The target is an HxlR family transcriptional regulator: MTDGDASCGQTSDSRQLRRATAILGRKWHPVLLHTLIVDGPLGFNDMKARVDGISDKVLSEALDDLQESGLVARDVIDDKPVRVEYSLTTAGADLGPIIDALQSWSRDHLTEGQPPT

The starting antibody Fv, numbered sequentially along each chain (H: heavy, L: light; target residues take no prefix), is: VH: EVQLVQSGAEVKKPGESLKISCKGSGYKFKNFRIGWVRQMPGKGLEWMGMIQLAEGASRYSPSFQGQVTISADKSITTAYLQWSSLKASDTAMYYCARNYGGTAYGPLDPWGQGTLVTVSS VL: DIVMTQTPLSSPVTLGQPASISCRSSQSLLLSLEVTFLSWLQQRPGQPPRLLIYKASNRLSGVPDRFSGSGAGTDFTLKISRVEAEDVGVYYCMQTYQIPQTFGGGTKVEIK

Predicted complex (target, then binder):
Amino acid sequence: MTDGDASCGQTSDSRQLRRATAILGRKWHPVLLHTLIVDGPLGFNDMKARVDGISDKVLSEALDDLQESGLVARDVIDDKPVRVEYSLTTAGADLGPIIDALQSWSRDHLTEGQPPT
Amino acid sequence: EVQLVQSGAEVKKPGESLKISCKGSGYKFKNFRIGWVRQMPGKGLEWMGMIQLAEGASRYSPSFQGQVTISADKSITTAYLQWSSLKASDTAMYYCARNYGGTAYGPLDPWGQGTLVTVSS
Amino acid sequence: DIVMTQTPLSSPVTLGQPASISCRSSQSLLLSLEVTFLSWLQQRPGQPPRLLIYKASNRLSGVPDRFSGSGAGTDFTLKISRVEAEDVGVYYCMQTYQIPQTFGGGTKVEIK
């Protein structure tokens, strides 16, 4: 329980929801998680090829953020040459139904002309 | 290139413990996910659960929750299936398989050769 | 749990003729209106299962093109266009949409 509304502290459920939205509210995080749910594990270039419009720098930063959040695992393949592979953790994989619900809701309720963010 | 090699066949009596293994080879990353599947004699396939080797986190089918323990040793890319007290009804072929794509939503490929467990008095 | 129902239980077929196996799931296996998490496995006599088809219709590398998968949502079909002797075995559909992952009951393909 941390500080909450103006009159009292918040429940642990409100804190957990805020933690979840801090991760899922980032522009590319749900997209990258979805990509790994469908096609993972993937290397960096394979991920970039599947995610339209993302730059190398933004992709690298988003993957780092997802790794730090415990949703994506990065593995260095010890071959010649060295390769990097990204996959979902158990926590990341469990987001599949949640991300699907977001996509379904968005398709049903948001206008087609609004760009995904 | 990826291969899964399981420990050998086991003949046991009811009440005995058992731990069988599944070792991955042919690649070097440690975020490998292994599922366990039971096939009772003459029957179909039953998904028992899975483990992510690096995390050690196990997920179980409700039918097997509390009946077996799935564990791993990521340093040797090995997953384990363990019973604390075997029953005659545990007689079956047990397969391990990699979750293709590394997630719970991926198919199972490749498969290990199977470990036959026979439990009889 | 998602129930997977396969028909027929047994499919005796003349060598060189087609075989068709049906699988129905108790709920949609479609994720994001884009991907269907349905796989087909083959288990030859005395062997472990092996993956043939994933995502309903994608043939795994090395699987002969006489094997094809189709369907979406809840109704799926595996077809073998010209059955060969090596195709004898039991075929399973499997959903990988959610945990617990579940299999159909199997369809035995045999040469009559």

Every structure and every effect on binding described here comes from computation rather than from measurement.

The first candidate has glutamate in place of H:Lys30 and glycine in place of L:Ser32. Predicted binding is reduced relative to the starting design, which remains the incumbent. The replacements reverse a charge in CDR-H1 and remove a hydroxyl from CDR-L1. Neither design can be placed reliably on the target, so contacts cannot explain the difference.

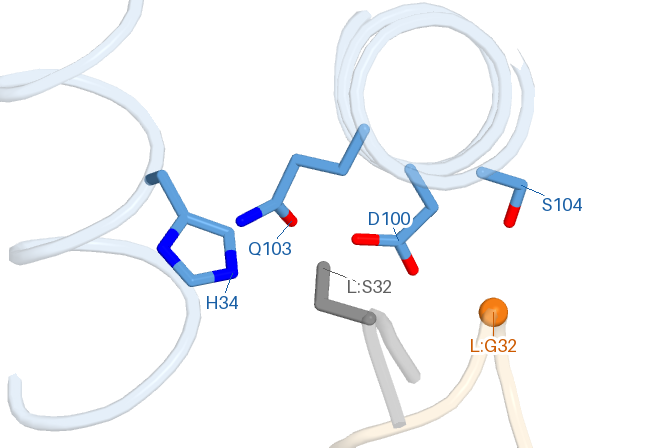
Glycine in place of L:Ser32, with the old side chain in gray, the new residue in orange and target His34, Asp100, Gln103 and Ser104 in blue. In every panel, a dashed line is a polar contact in that particular model; the description keeps to bonds found in a majority of the models.

Candidate 2 puts tyrosine in place of H:Lys30 and histidine in place of L:Ser32. The pair is predicted to destabilize the complex, and the starting design stays. Both positions acquire aromatic rings, but the binding geometry is still too uncertain to show what either ring meets.

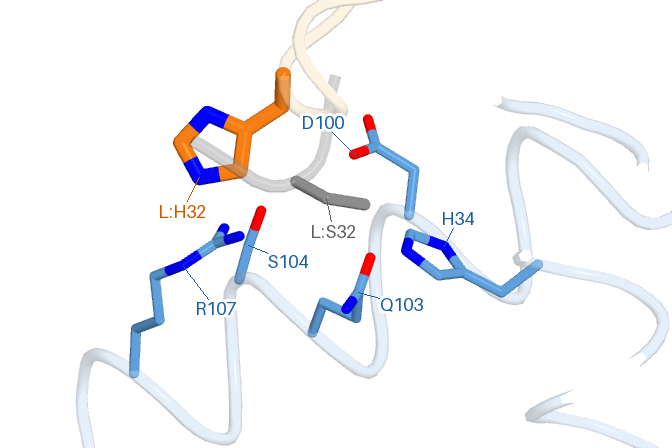
Histidine in place of L:Ser32, shown with target His34, Asp100, Gln103, Ser104 and Arg107.

Candidate 3 carries serine in place of H:Phe29 and phenylalanine in place of H:Gln52. Predicted binding is improved, and it becomes the incumbent. The Fv now takes up a well-defined position on the target. H:Ser29, in CDR-H1, rests against the strand residue Asp75 and hydrogen-bonds to it, while H:Phe52, in CDR-H2, lies against Thr89 and Thr90. A hydroxyl suits a carboxylate, and a ring can cover the nonpolar parts of threonines, so either replacement or both may be responsible.

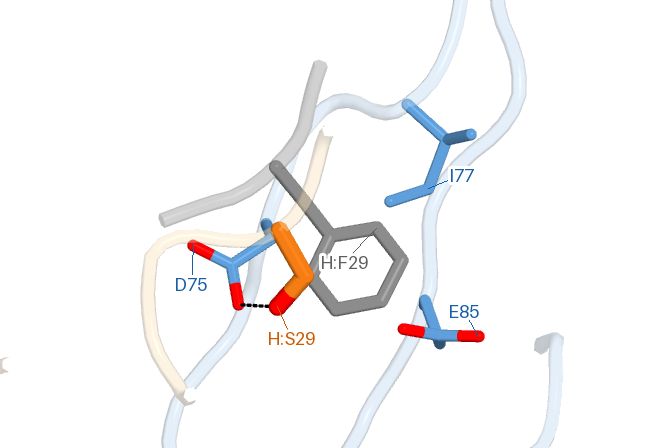
Serine in place of H:Phe29, shown with target Asp75, Ile77 and Glu85.

With leucine in place of H:Ala104 and proline in place of L:Leu31, candidate 4 leaves predicted binding essentially unchanged, and neither replacement is kept. In CDR-H3, the larger leucine only grazes Ala93, as alanine does. Proline gives up most of the contact that L:Leu31 makes with Asp100, and its neighbors adjust. L:Ser32 loses its hydrogen bonds to His34 and Gln103 and settles against Gln103 and Ser104, while the L:Leu33 backbone bonds to Asp100. These gains and losses may roughly cancel.

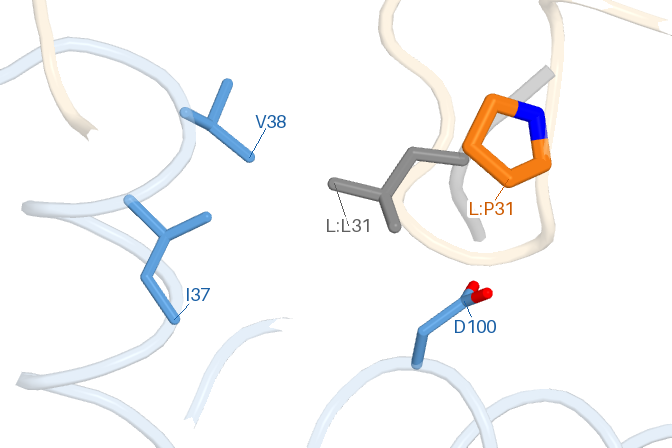
Proline in place of L:Leu31, shown with target Ile37, Val38 and Asp100.

Candidate 5 has a single replacement, leucine in place of H:Glu55. It is predicted to destabilize the complex severely and is set aside. In the incumbent, this CDR-H2 glutamate sits against Thr89 and Thr90 and hydrogen-bonds to both the backbone and the side chain of Thr90. Leucine has similar bulk but cannot accept those bonds, and the Fv no longer has a dependable placement. The polar grip on Thr90 therefore appears to anchor the interface.

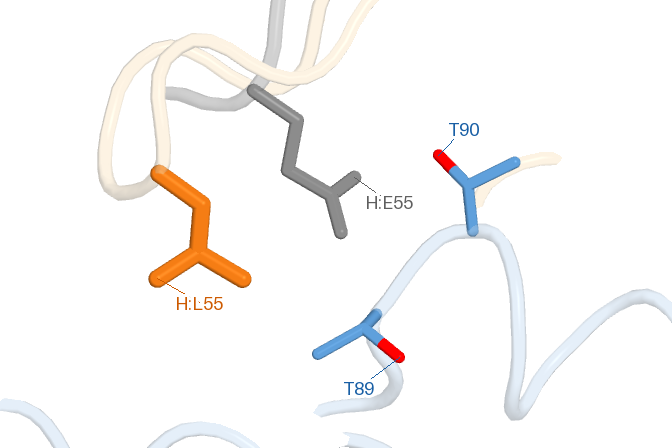
Leucine in place of H:Glu55, shown with target Thr89 and Thr90.

Candidate 6 combines glycine in place of H:Ser29 with serine in place of H:Arg33. Predicted binding is about the same, so the incumbent stands. Glycine loses the hydrogen bond to Asp75 and merely brushes Asp75, Val76 and Ile77. H:Arg33 has only a marginal contact with Leu88, and serine has no persistent partner. A backbone hydrogen bond between H:Gly102 and Gly40 also disappears. The lost interactions seem to contribute little overall.

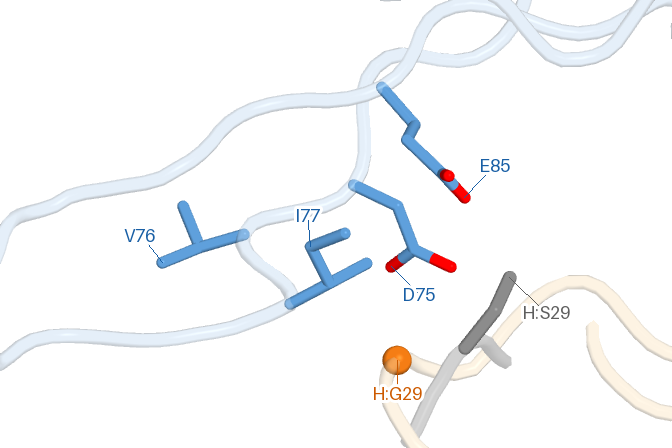
Glycine in place of H:Ser29, shown with target Asp75, Val76, Ile77 and Glu85.

In candidate 7, aspartate stands in place of H:Asn31 and asparagine in place of L:Phe37. Predicted binding is greatly reduced, and both are dropped. In the incumbent, H:Asn31 hydrogen-bonds to Ser87 and L:Phe37 lightly touches Ile37, whereas the candidate has no reliable binding geometry. A new negative charge near Asp75 could be repelled, or the phenylalanine could be supporting the antibody's own loops. The two effects cannot be separated.

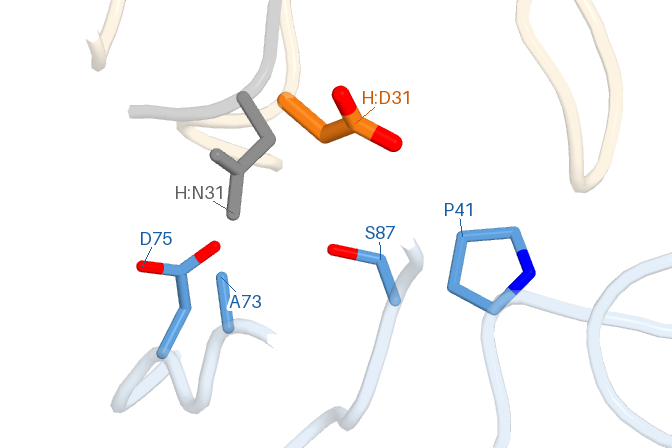
Aspartate in place of H:Asn31, shown with target Pro41, Ala73, Asp75 and Ser87.

Candidate 8 introduces aspartate in place of H:Phe52 and valine in place of L:Leu33. Together they are predicted to destabilize the complex, leaving the incumbent in place. They remove the ring that covers Thr89 and Thr90 and shorten the side chain that leans on Arg107. Lost nonpolar contact is a plausible cause, although the candidate's placement is too uncertain to reveal its contacts.

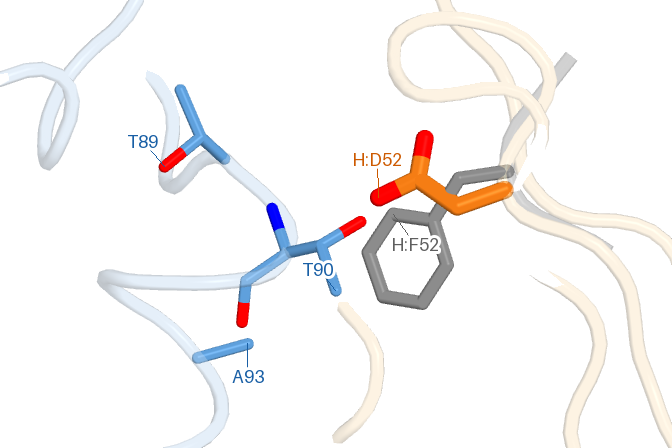
Aspartate in place of H:Phe52, superimposed on the incumbent's binding geometry, with target Thr89, Thr90 and Ala93.

Glutamine in place of L:Leu33 is the only replacement in candidate 9. Predicted binding is effectively unchanged, and leucine is retained. Glutamine lies along Arg107 as leucine does, though the neighboring L:Ser32 no longer fits closely against His34. This position apparently accepts a polar or a nonpolar side chain of about this length.

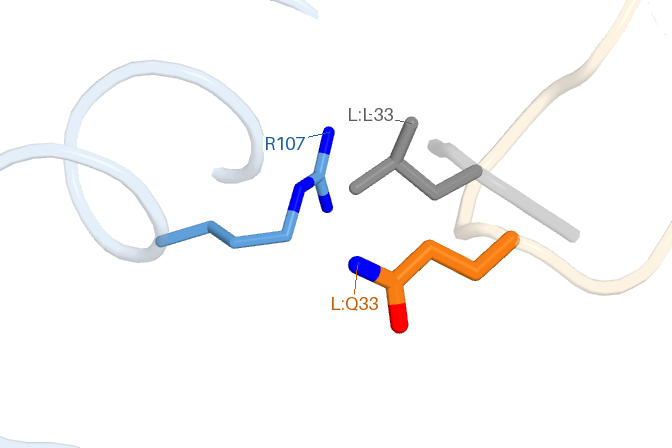
Glutamine in place of L:Leu33, shown with target Arg107.

Candidate 10 has tryptophan in place of H:Arg33. This replacement is predicted to stabilize the complex strongly, and the candidate becomes the incumbent. Where arginine scarcely reaches Leu88, the indole presses against Thr90, which H:Phe52 and H:Glu55 also engage. H:Asn31 gains contact with Ala73 and loses its bond to Ser87, and the contacts of H:Glu55 with Thr89 and of H:Tyr100 with Pro41 lapse. Enclosing Thr90 with a broad, rigid ring seems to outweigh those losses.

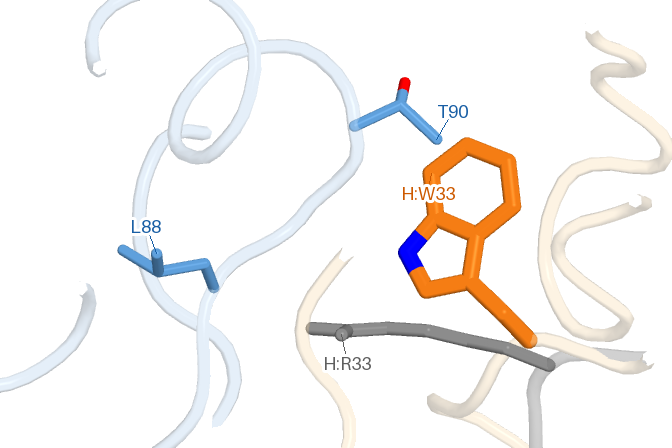
Tryptophan in place of H:Arg33, shown with target Leu88 and Thr90.

Candidate 11 puts arginine in place of H:Asn31. Predicted binding is reduced, and the incumbent is kept. Asparagine touches Ala73 and hydrogen-bonds to Asp75. Arginine lies against both but forms neither a hydrogen bond nor a salt bridge to Asp75, and H:Ser29 loses its hold on that residue too. An opposite charge nearby apparently does not make up for the lost polar contacts.

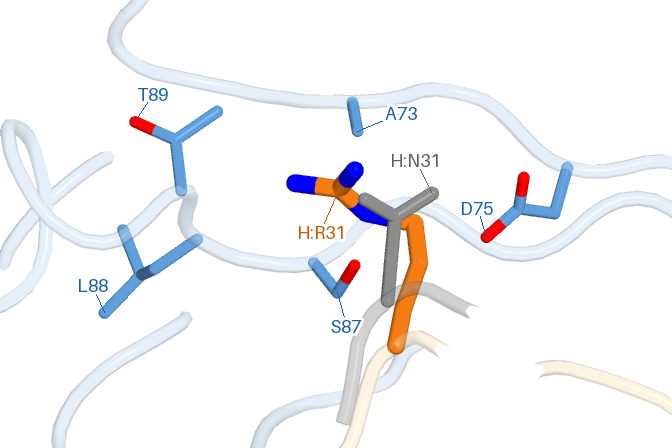
Arginine in place of H:Asn31, shown with target Ala73, Asp75, Ser87, Leu88 and Thr89.

Isoleucine in place of H:Lys28 and arginine in place of H:Ser29 define candidate 12. The pair is predicted to destabilize the complex markedly and is not carried forward. H:Lys28 rests on Ile77, whereas isoleucine makes no lasting contact with the target. The new arginine reaches Ile77 and forms a salt bridge with Glu85, abandoning serine's bond to Asp75. That bond is dispensable in candidate 6, so the loss of lysine or the bulk of arginine may matter more.

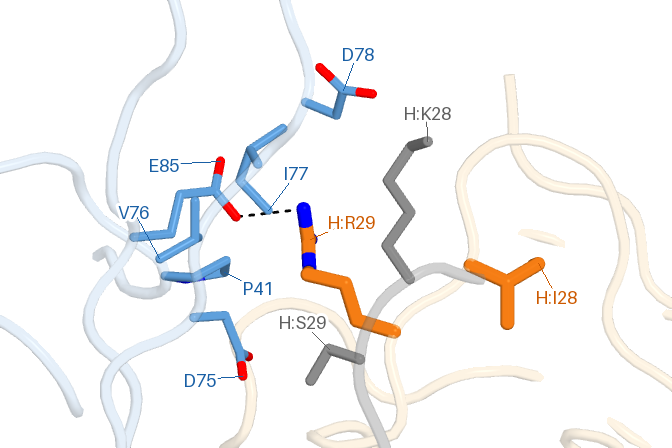
Isoleucine in place of H:Lys28 and arginine in place of H:Ser29, shown with target residues including Asp75, Ile77 and Glu85.

Candidate 13 pairs arginine in place of H:Asn31 with tyrosine in place of L:Leu31. Predicted binding is improved, and both replacements pass into the new incumbent. Leucine lies against Asp100 alone, but tyrosine spans Ile37, Val38, Gly96 and Asp100 and hydrogen-bonds to the Gly96 backbone. Nearby, L:Glu34 gains a bond to His34 and L:Tyr97 closes on Asp100, while L:Ser32 loses a bond to Asp100. In the heavy chain, arginine now bonds to Ser87, H:Glu55 regains Thr89, and H:Ser29 again loosens from Asp75. Because arginine alone is unfavorable in candidate 11, the gain points to tyrosine, whose ring and hydroxyl suit a nonpolar helical patch with accessible backbone.

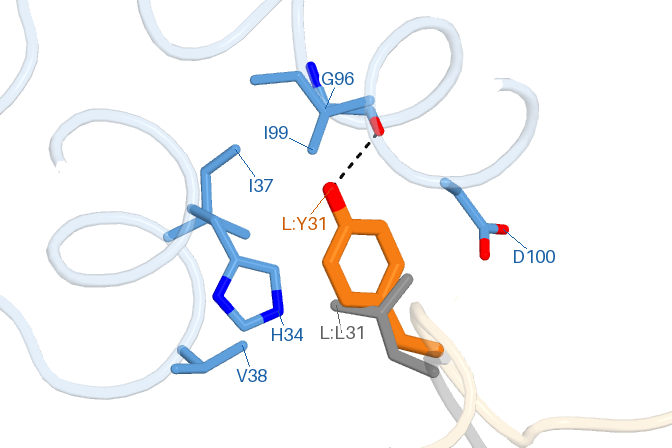
Tyrosine in place of L:Leu31, shown with target His34, Ile37, Val38, Gly96, Ile99 and Asp100.

Candidate 14 has tryptophan in place of L:Tyr31 and glycine in place of L:Lys55. Predicted binding is sharply reduced, and the incumbent holds. Tryptophan keeps tyrosine's partners, including the bond to Gly96, and adds His34 and Ile99. Glycine, however, removes the CDR-L2 lysine's salt bridge to Asp39 and its bond to the Val38 backbone. Contacts of H:Tyr105 with Gly96 and L:Tyr97 with Asp100 also loosen, although H:Lys28 reaches Asp78 and H:Arg31 forms a salt bridge with Asp75. Losing the lysine is a likely cause, but crowding by the indole cannot be excluded.

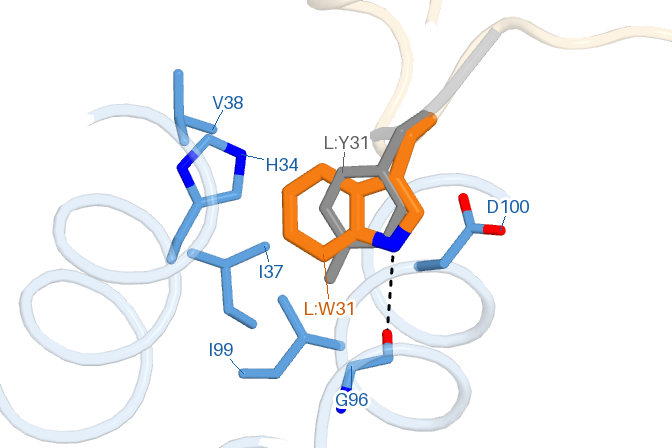
Tryptophan in place of L:Tyr31, shown with target His34, Ile37, Val38, Gly96, Ile99 and Asp100.

Candidate 15 uses threonine in place of H:Ser29 and asparagine in place of H:Arg31. The predicted stability of the complex hardly changes, and neither is adopted. Both new side chains hydrogen-bond to Asp75. In exchange, arginine's bond to Ser87 is lost, along with the contacts of H:Glu55 with Thr89, H:Ala57 with Thr90 and L:Glu34 with His34. These appear to be comparable ways of meeting the target's strands.

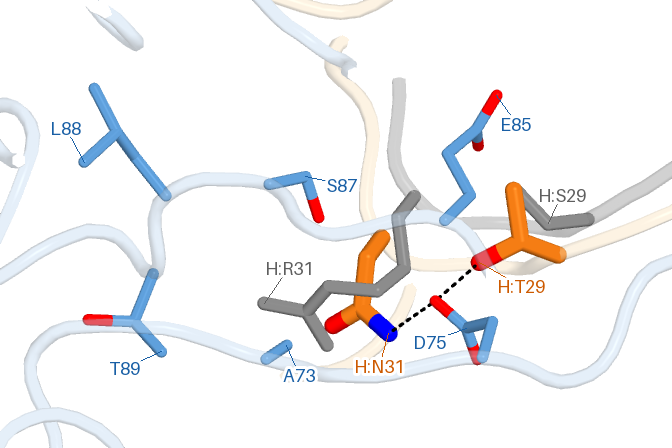
Threonine in place of H:Ser29 and asparagine in place of H:Arg31, shown with target residues including Ala73, Asp75 and Ser87.

Candidate 16 contains glycine in place of H:Ser29 and valine in place of H:Trp33. Predicted binding is reduced, so the incumbent remains. Glycine, like the serine it replaces, only skims the target, while valine fails to reach Thr90. H:Arg31 loses Ala73 and Ser87, and H:Glu55 loses its bond to the Thr90 backbone. New contacts from H:Tyr27 to Ile77 and Glu85, and from H:Lys28 to Asp79, do not compensate. Read alongside candidates 6 and 10, this suggests that the missing indole is the main cost.

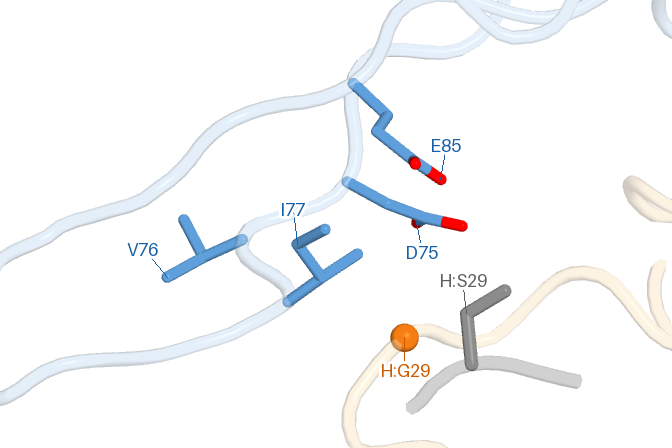
Glycine in place of H:Ser29, shown with target Asp75, Val76, Ile77 and Glu85.

The best design of the series is candidate 13, whose predicted binding is greatly improved over the start. It carries H:Ser29, H:Arg31, H:Trp33, H:Phe52 and L:Tyr31, and its sequence is: VH: EVQLVQSGAEVKKPGESLKISCKGSGYKSKRFWIGWVRQMPGKGLEWMGMIFLAEGASRYSPSFQGQVTISADKSITTAYLQWSSLKASDTAMYYCARNYGGTAYGPLDPWGQGTLVTVSS VL: DIVMTQTPLSSPVTLGQPASISCRSSQSLLYSLEVTFLSWLQQRPGQPPRLLIYKASNRLSGVPDRFSGSGAGTDFTLKISRVEAEDVGVYYCMQTYQIPQTFGGGTKVEIK

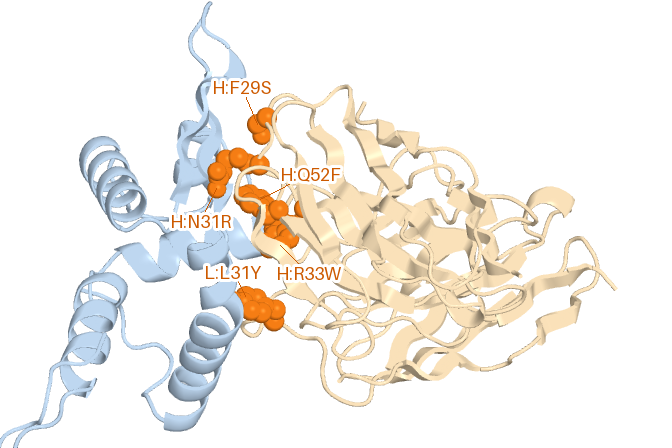
The whole final complex, with the target in pale blue, the Fv in pale orange and side chains that differ from the start as orange spheres.

The predictions favor a binder that holds two regions of this target. Around Thr90, they favor a large aromatic at H:Trp33 and a hydrogen-bond acceptor at H:Glu55, each supported by a single replacement, and probably a ring at H:Phe52. On the helical surface formed by Ile37, Val38, Gly96 and Asp100, they favor an aromatic that can also bond to the backbone, as L:Tyr31 does, and probably a positive charge at L:Lys55 facing Asp39. In the final model, H:Tyr105, L:Ser32 and L:Tyr97 share this surface, and H:Arg59 forms a salt bridge with Asp94.

There is more latitude at the edges. Near Asp75, small side chains are tolerated in place of H:Ser29, and H:Arg31 can give way to asparagine when paired with H:Thr29. Beside Arg107, glutamine serves about as well as L:Leu33. The predictions disfavor a nonpolar substitute for H:Glu55. With less certainty, since these come from paired replacements, they also disfavor shrinking H:Trp33, removing the L:Lys55 side chain, putting a bulky residue in place of H:Ser29, and putting aspartate in place of H:Arg31 or H:Phe52.